The target is Ubiquitin-conjugating enzyme E2 C, and the binder is a nanobody; each chain is numbered sequentially.

Target sequence: MASQNRDPAAASVAAARKGAEPSRGAARGPVGKRLQQELMTLVMSGDKGISAFPESDNLFKWVGTIHGAAGTVYEDLRYKLSLEFPSGYPYNAPTVKFLTPCYHPNVDTQGNICLDILKNKWSALYDVRTILLSIQSLLGEPNTDSPLNTHAAELWKNPTAFKKYLQETYSKQVSSQDP

Starting nanobody, the first reference: QVQLVESGGGLVQAGGSLRLSCAVSGRTDGLAYMGWFRQAPGKEREFVAGIFWSSGSAYVADSAKGRFTISRDNAKNSVYLQMDSLKPEDTALYYCAAVFLRRTSSGTPYVDEVYWGQGTQVTVSS

Here is the predicted structure of the unmutated complex.
């Protein structure tokens, strides 16, 4: 008498929605509604050191901008980032990478970012605004105990030398002209 | 300089219709998104409807879904909000906003500016 019916169709529907690149129709589903609300939060908040917008009107892929905070060695520098949202968002973290080369202890040459809220401490309560503010904070407060860039982590011990090297590499690697 | 001018607000009886317009002048390069927001007395400003400029993809808040339609006219740099089946709860000051992008030399877009209009009053009487 203990047998139970299991509906495999519910499992297959869930599996079909786990694709990496959601369609335009998915933009009208719960994930798309959430991302649209997050865009409006950025528009209404007006935070001056951060911004982001969907690339080519694709709610699941955005380009973000972060300015280095005043009082840090990154002051006056500007960085572009890509944000890619999986179909399981917000329960799965977005993939966030620097598009602008960033010399920093927690950023590698591929633009990958070592930040716990993007990995094992991700929370569905975080949003794009929180992500961008957290990365902006990371620029001025690196974790030098487990760096992705050991050269940067070592040089961080000498802020004057770090700033000089940072400015030189930024000038060489980044077209910083703002048309 | 960029200006957003809203029009079309007014007093209407419940169940009636209004059409809001917002025209952008002073800049047309980089326009990426236009949206309508509203603020009722004692409440925070909230999103009503928005449209991506290039694709024309539109989004309407749940409170207005099925009653409001957003559209655009690329030639006039204008966005419209058709409001049908109006309710007293729709009474608010309605603002338009425009998001402008700029591109780096490598072609990467970024938000340049967000501009806001001064607002147009919509009052729905019972």
């Amino acid at each position: 008498m203990a047998s139970q019916n299991r509906d495999p169709a519910a499992a297959s529907v869930a599996a079909a929605r786990k694709g990496a690149e959601p369609s335009r129709g998915a933009a009208r589903g719960p994930v798309g509604k959430r991302l649209q609300q997050e865009l409006m939060t950025l528009v209404m908040s007006g935070d001056k050191g951060i911004s982001a917008f969907p690339e080519s009107d694709n709610l699941f892929k955005w380009v973000g901008t972060i300015h280095g905070a005043a009082g840090t060695v990154y002051e006056d520098l500007r960085y572009k980032l890509s944000l890619e949202f999986p179909s399981g968002y917000p329960y799965n973290a977005p993939t966030v990478k620097f598009l602008t080369p960033c010399y920093h202890p927690n950023v590698d040459t591929q633009g990958n970012i070592c930040l716990d809220i993007l990995k094992n401490k991700w929370s569905a309560l975080y949003d794009v605004r929180t992500i961008l503010l957290s990365i902006q904070s990371l620029l001025g407060e690196p974790n030098t105990d487990s760096p992705l860039n050991t050269h940067a982590a070592e040089l961080w011990k000498n802020p004057t030398a770090f700033k000089k090297y940072l400015q030189e590499t930024y000038s060489k690697q980044v077209s910083s002209q703002d048309p | 300089q960029v200006q957003l001018v809203e029009s079309g607000g007014g007093l209407v009886q419940a169940g009636g219709s209004l059409r809001l317009s917002c025209a952008v002048s002073g800049r047309t390069d980089g326009l990426a998104y236009m949206g309508w927001f509203r603020q009722a007395p004692g409440k925070e400003r909230e999103f009503v409807a928005g449209i991506f400029w290039s694709s024309g993809s539109a989004y309407v808040a749940d409170s207005a879904k099925g009653r409001f339609t957003i559209s655009r006219d690329n030639a006039k740099n204008s966005v419209y909000l058709q409001m049908d089946s109006l309710k007293p709860e729709d009474t608010a000051l309605y603002y338009c906003a425009a998001v402008f992008l700029r591109r780096t030399s490598s072609g990467t877009p970024y938000v340049d500016e967000v501009y806001w209009g001064q607002g147009t009053q919509v009052t729905v009487s019972s």

The structures here are computed, and so are the effects on binding: plausible as they may be, they are predictions, not measurements.

### Leu101Phe/Val111Arg

Q: Both changes are in CDR3. Is the Leu101Phe/Val111Arg variant predicted to bind the target worse than the starting design?

A: Yes, far worse by prediction, so the reference stays as it is. In the reference, the binder's Leu101 packs against the target's Phe53, and its Val111 against the target's Ser51 and Phe53. The variant's complex isn't modelled with confidence, so its new contacts can't be read. One inference is that Arg111 brings a charge to a spot where a small hydrophobic side chain had packed, but the two changes came together and can't be told apart.

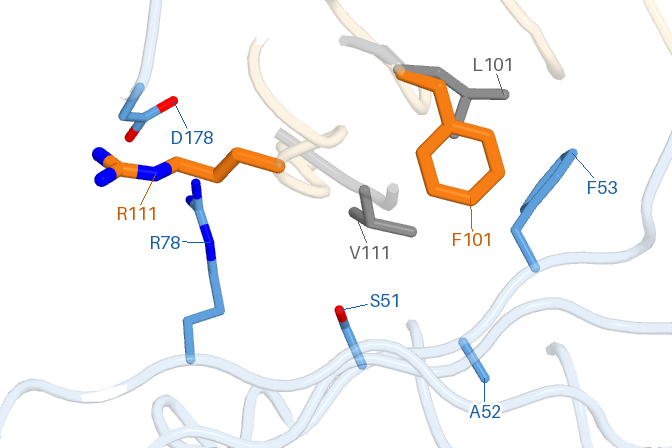
Leu101Phe/Val111Arg laid onto the earlier design's pose, old side chains gray, new ones orange, and the target's Ser51, Ala52, Phe53, Arg78 and Asp178 blue. These views use one predicted model apiece and draw its polar contacts as dashes; the description keeps to bonds found in a majority of the models.

### Ser105Thr

Q: Would you be so kind as to tell me whether the Ser105Thr variant, changed in CDR3, is predicted to bind more tightly or more loosely than the reference?

A: Neither; it is predicted to bind about as well, and the change isn't kept. Ser105 has no steady contact with the target. Thr105, also small and polar, gains a side-chain hydrogen bond to the backbone of the target's Gln177. The contacts don't show why this extra bond brings no predicted benefit.

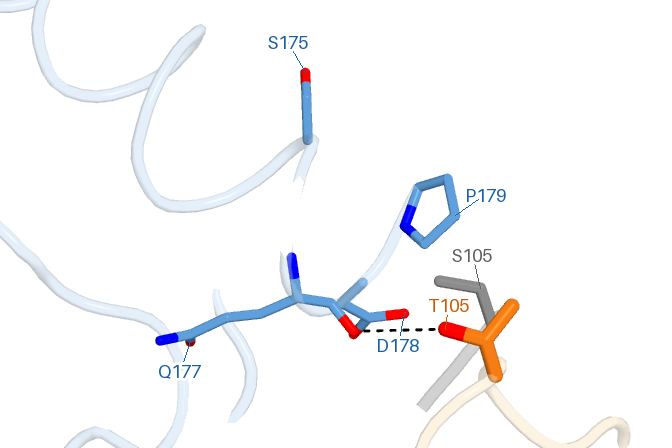
Ser105Thr with the target's Ser175, Gln177, Asp178 and Pro179.

### Ser54Arg/Val99Ile

Q: One change is in CDR2, the other in CDR3. Is Ser54Arg/Val99Ile expected to be affinity-enhancing or affinity-reducing?

A: Expected to be enhancing, and by a large margin; both changes carry forward into the new reference. Ser54 only grazes the target's Asp57, and Arg54 touches Ser56 and Asp57 just as lightly. Ile99 packs on the target's Phe53, as Val99 did. Elsewhere, the binder's Trp116 loses its packing on Met44. Arginine's positive charge near the negative Asp57 may help, though the contacts hardly account for so large a gain, and neither change can be given the credit alone.

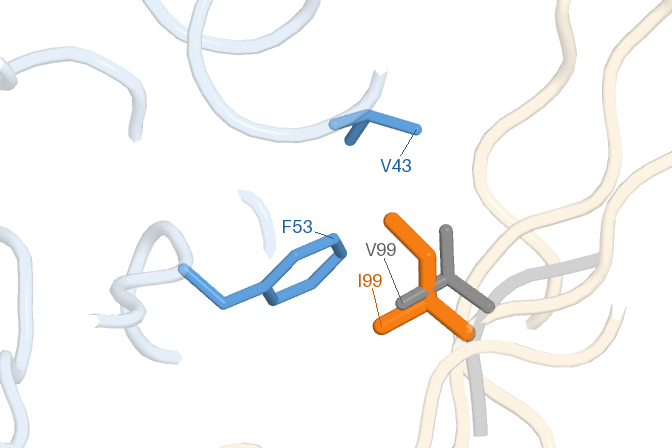
Val99Ile with the target's Val43 and Phe53.

### Arg54Lys/Leu101Ile

Q: Any predicted binding penalty from Arg54Lys/Leu101Ile, one change in CDR2 and one in CDR3?

A: Yes, a large one, so the reference keeps Arg54 and Leu101. Lys54 has no steady contact with the target, while Ile101 still packs on Phe53. Nearby in CDR2, the binder's Ser55 loses its backbone hydrogen bond to the target's Asp57 and its packing there; Trp116 regains Met44. Since lysine is also positively charged, charge alone probably doesn't explain the drop. The blame can't be divided between the two changes.

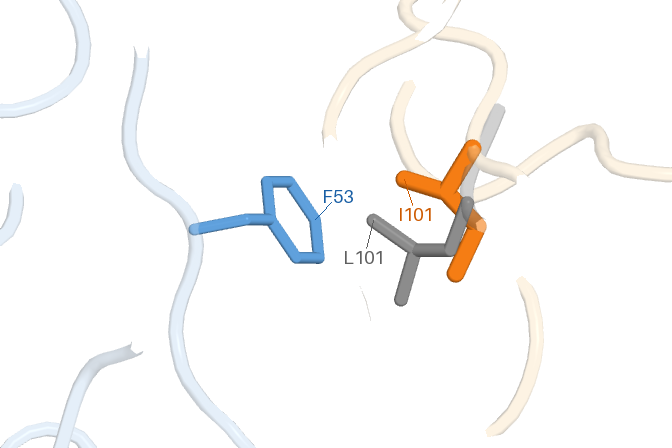
Leu101Ile with the target's Phe53.

### Ile99Val/Val111Ile

Q: Both positions are in CDR3, and the first change restores the starting residue. Is the Ile99Val/Val111Ile variant going to bind the target worse, as modelled?

A: Yes, far worse by prediction, and the reference is unchanged. Val99 still packs on the target's Phe53 and adds Val43. Ile111 keeps Ser51 and Phe53 but loses Ala52. Around them, the binder's Thr108 gains packing on Lys80 as Tyr110 loses it, and Trp116 gains Met44. With contacts gained as well as lost, this list doesn't explain the size of the drop.

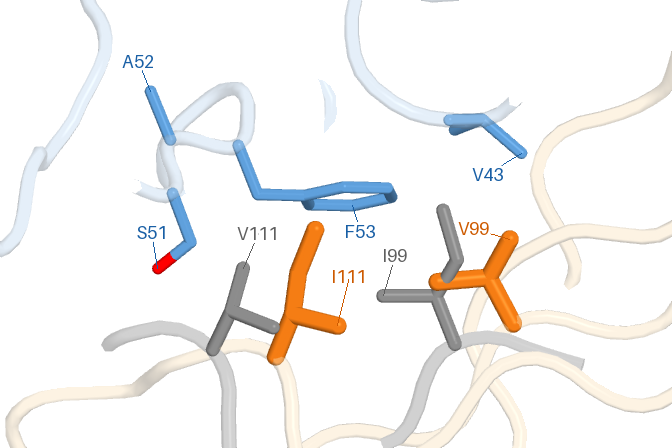
Ile99Val/Val111Ile with the target's Val43, Ser51, Ala52 and Phe53.

### Tyr33Gln/Arg54Leu

Q: Could you kindly say whether the Tyr33Gln/Arg54Leu variant, changed in CDR1 and CDR2, is predicted to bind more tightly or more loosely than the reference?

A: More loosely, unfortunately, and by a wide predicted margin; neither change is kept. In the reference, Tyr33 packs on the target's Met40 and Phe53, while Arg54 grazes Ser56 and Asp57. The variant has no reliable modelled pose, so what replaces those contacts is unknown. Glutamine lacks tyrosine's aromatic ring and leucine lacks arginine's charge; either loss might matter.

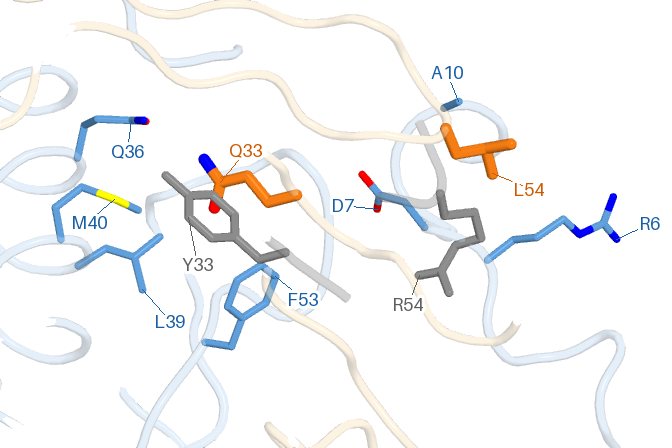
Tyr33Gln/Arg54Leu with the target's Arg6, Asp7, Ala10, Gln36, Leu39, Met40 and Phe53.

### Tyr110Asn

Q: Is Tyr110Asn, a single change in CDR3, expected to be affinity-enhancing or affinity-reducing?

A: Expected to be enhancing, and the variant becomes the reference. Tyr110 packs on the target's Lys80; Asn110 gives that up and just brushes Thr65. The binder's Val111 also loses its packing on Phe53. In return, the binder's Ser106 gains a hydrogen bond to Lys80 and bonds to Asp178 through both its backbone and its side chain. Perhaps the smaller asparagine leaves room for these polar contacts.

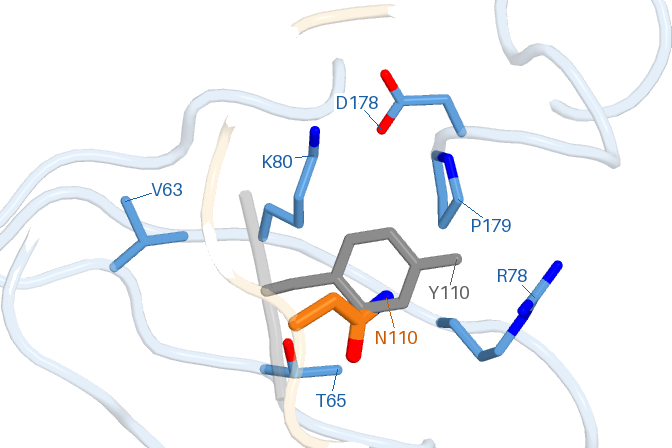
Tyr110Asn with the target's Val63, Thr65, Arg78, Lys80, Asp178 and Pro179.

### Thr108Arg

Q: Any predicted binding penalty from Thr108Arg, also in CDR3?

A: None, and no bonus either; the predicted binding is about equal, and the reference keeps Thr108. Thr108 packs on the target's Val63 and hydrogen-bonds to Lys80. Arg108 keeps Val63 and reaches Leu99, but loses that bond, and Ser106 loses its own bond to Lys80. The longer side chain's new packing may simply offset the lost polar contacts.

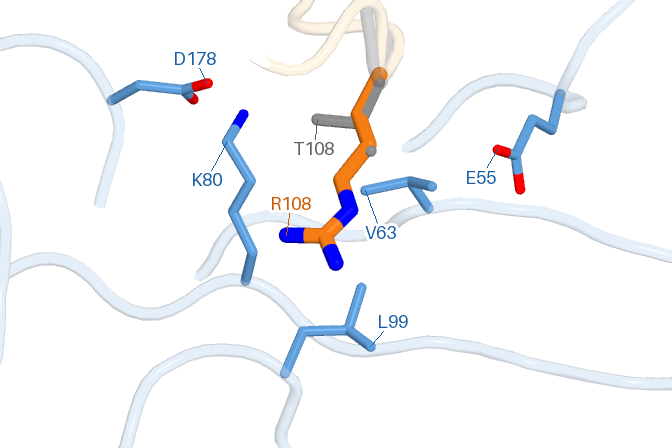
Thr108Arg with the target's Glu55, Val63, Lys80, Leu99 and Asp178.

### Thr108Arg/Pro109Asp

Q: Here the same arginine arrives with a change at its CDR3 neighbor. Is the Thr108Arg/Pro109Asp variant predicted to bind the target worse?

A: No, better, and both changes carry forward into the new reference. Arg108 now forms a salt bridge with the target's Glu55, packs on Glu55 and Leu99, and makes a backbone hydrogen bond to Lys80, despite sitting near the like-charged Lys61. Asp109 only skims Val63, whereas Pro109 had packed on Phe53, Glu55 and Val63. The binder's Asn110 gains packing on Lys80 and Val111 on Ala52; Ser105 loses a backbone bond to Asp178. The opposite charges of Arg108 and Glu55 offer a likely reason. Arg108 alone was predicted neutral, so the gain depends on Asp109 being present, but Asp109 hasn't been tried alone.

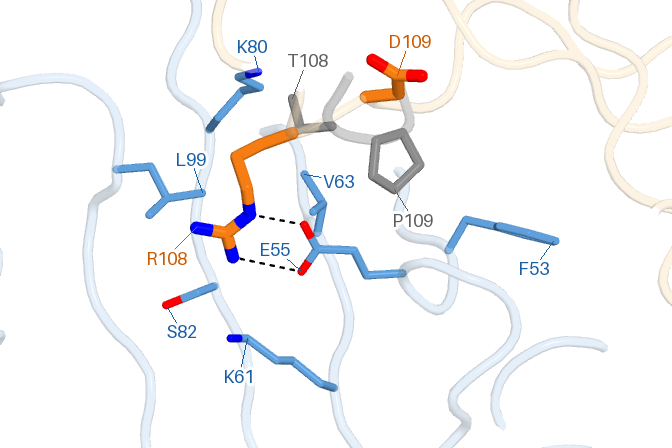
Thr108Arg/Pro109Asp with the target's Phe53, Glu55, Lys61, Val63, Lys80, Ser82 and Leu99.

### Ser106Leu

Q: Would you tell me, please, whether the Ser106Leu variant, changed in CDR3, is predicted to bind more tightly or more loosely than the reference?

A: More loosely, by a clear predicted margin, so Ser106 stays. In the current reference, Ser106 touches the target's Lys80 only lightly. Leu106 gains a backbone hydrogen bond to Asp178, yet its side chain gains no steady contact. A plausible reason is that a greasy side chain suits these charged surroundings poorly.

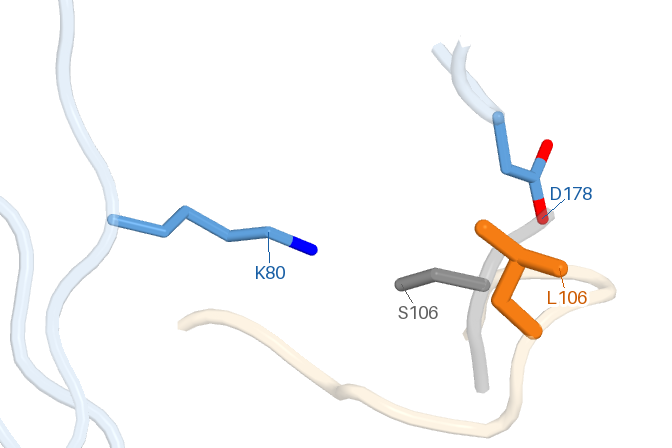
Ser106Leu with the target's Lys80 and Asp178.

### Thr104Ile/Val111Ala

Q: Both changes are in CDR3. Is Thr104Ile/Val111Ala expected to be affinity-enhancing or affinity-reducing?

A: Expected to be strongly reducing; the reference is unchanged. Ile104 packs on the target's Lys80, where Thr104 had only light contact with Lys80 and Asp178. Ala111 merely grazes Ser51, Ala52 and Phe53, where Val111 had packed on the first two. Alanine may be too small to fill valine's place, though the share owed to Ile104 is unknown.

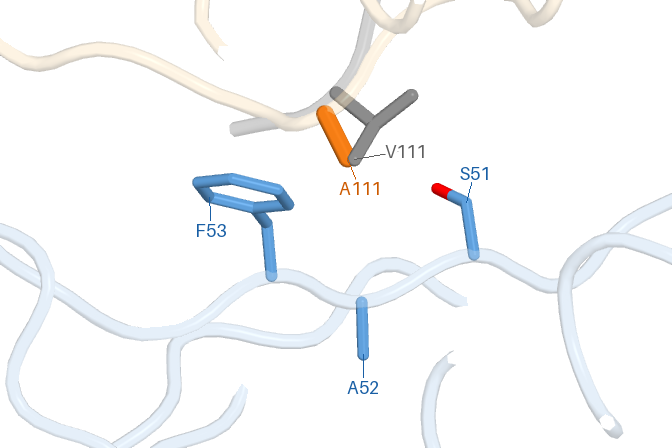
Val111Ala with the target's Ser51, Ala52 and Phe53.

### Tyr59Gln/Val111Met

Q: Any predicted binding penalty from Tyr59Gln/Val111Met, one change in CDR2 and one in CDR3?

A: Yes, a plain penalty, and neither change is kept. Tyr59 packs on the target's Gln36 and Leu59, and its side chain hydrogen-bonds to the backbone of Ala27; Gln59 keeps only Gln36. Met111 swaps Ala52 for Phe53 while holding Ser51. The binder's Val114 gains Val43, but Phe52 loses Leu39, Ser55 loses packing on Asp57, and Ala58 loses its backbone bond to Arg28. The missing aromatic ring at 59 may contribute, but the pair can't be separated.

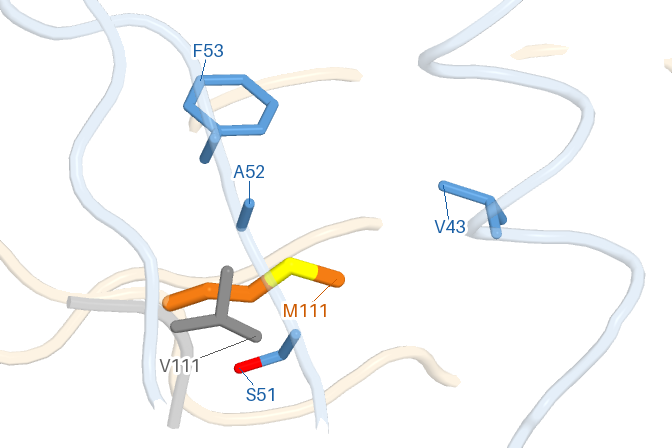
Val111Met with the target's Val43, Ser51, Ala52 and Phe53.

### Phe52Tyr/Ala58Val

Q: Is the Phe52Tyr/Ala58Val variant, with both changes in CDR2, going to bind the target worse by prediction?

A: No, about equally, so the reference stays put. Tyr52 gains a hydrogen bond to the target's Gln36 and packs on it, keeps Leu39, Phe53 and Asp57, and drops Pro54 and Leu59. Val58 loses Ala58's backbone bond to Arg28. Asn110 gains a bond to Thr65, while the binder's Phe47 loses Gln36. Tyrosine keeps the aromatic ring and adds a polar group, which may let gains and losses balance.

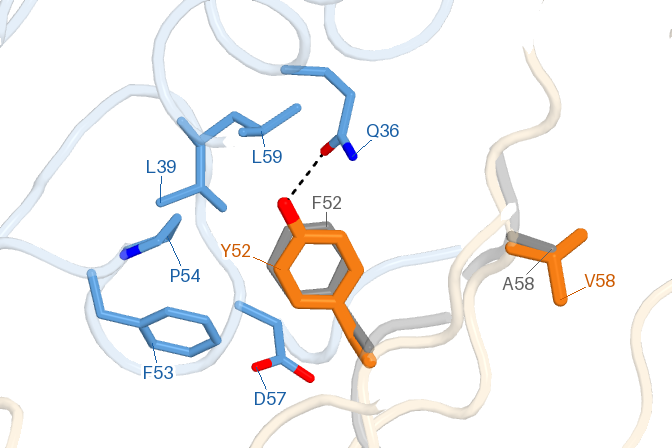
Phe52Tyr/Ala58Val with the target's Gln36, Leu39, Phe53, Pro54, Asp57 and Leu59.

### Tyr33Glu/Phe52Asp

Q: May I ask whether the Tyr33Glu/Phe52Asp variant, changed in CDR1 and CDR2, is predicted to bind more tightly or more loosely than the reference?

A: Far more loosely, by prediction, and the reference holds. Tyr33 hydrogen-bonds to the target's Gln36 and packs on Met40 and Phe53; Glu33 only brushes Met40. Phe52 packs on Leu39, Phe53, Pro54, Asp57 and Leu59; Asp52 has no steady contact. The modelled pose shifts too. Two acidic side chains are probably poor substitutes for aromatic ones on this largely hydrophobic patch.

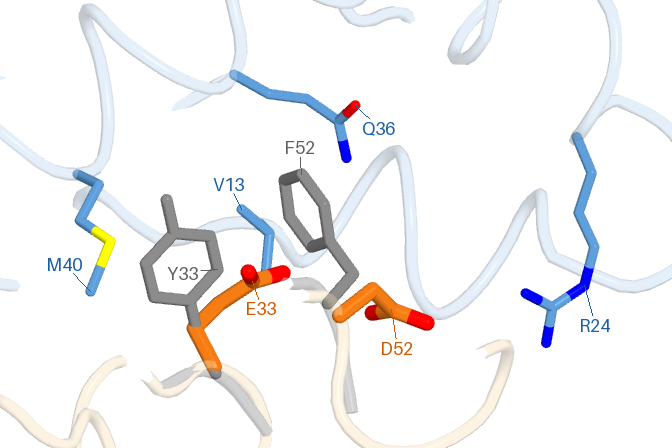
Tyr33Glu/Phe52Asp, with the old binder laid onto the new pose, and the target's Val13, Arg24, Gln36 and Met40.

### Tyr33Trp/Phe52Trp

Q: The same two positions now both receive tryptophan. Is Tyr33Trp/Phe52Trp expected to be affinity-enhancing or affinity-reducing?

A: Expected to be reducing, and severely; neither change is kept. Trp33 still packs on the target's Met40 and Phe53 but loses the bond to Gln36. Trp52 keeps Leu39, Phe53, Pro54 and Leu59 but loses Asp57. Ser55 loses both its hydrogen bonds to Asp57, and Phe47 loses Gln36, while Phe37 gains Val43 and Val111 gains Phe53. Tryptophan's extra bulk may disturb the neighboring contacts, even though aromaticity is preserved.

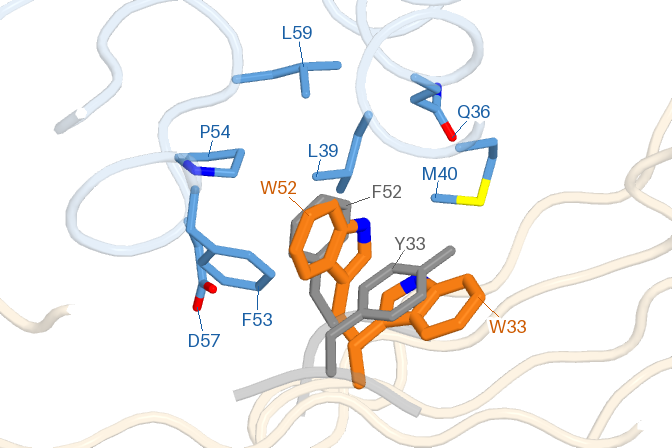
Tyr33Trp/Phe52Trp with the target's Gln36, Leu39, Met40, Phe53, Pro54, Asp57 and Leu59.

### The best design and its lessons

The best design is the Thr108Arg/Pro109Asp variant, which also carries Ser54Arg, Val99Ile and Tyr110Asn. It is predicted to bind far better than the starting design.

Final sequence: QVQLVESGGGLVQAGGSLRLSCAVSGRTDGLAYMGWFRQAPGKEREFVAGIFWRSGSAYVADSAKGRFTISRDNAKNSVYLQMDSLKPEDTALYYCAAIFLRRTSSGRDNVDEVYWGQGTQVTVSS

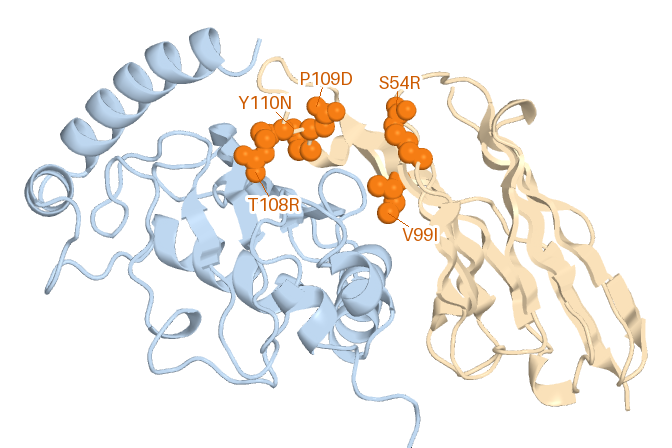
The whole final complex, target pale blue and binder pale orange, with the side chains that differ from the start as orange spheres.

What does this target want from a binder? The predictions favor aromatic side chains of the right size over its Gln36, Leu39, Met40 and Phe53. Tyr33 is best left alone: Gln, Glu and Trp all came with large predicted losses, though always beside a second change. Position 52 seems to accept Phe or Tyr, while Asp and Trp appeared only in poor pairs. Tyr59 is probably worth keeping too.

Around Phe53, the predictions favor Ile99, Leu101 and Val111, all hydrophobic. At 111, Arg, Ile, Ala and Met each featured in a weaker pair, which hints at a close fit without proving it. Arg54, near Asp57, belongs to a strongly favored pair, and both pairs that replaced it fell far behind.

Near Lys80, Asn110 is the clearest single gain, and Ser106 is better kept polar than made leucine. Arg108 is favored together with Asp109, where it pairs with Glu55; alone, it is predicted to add nothing. What to avoid, then, is acidic or oversized side chains on the aromatic patch, a charge at 111, and the assumption that one more contact always means tighter binding.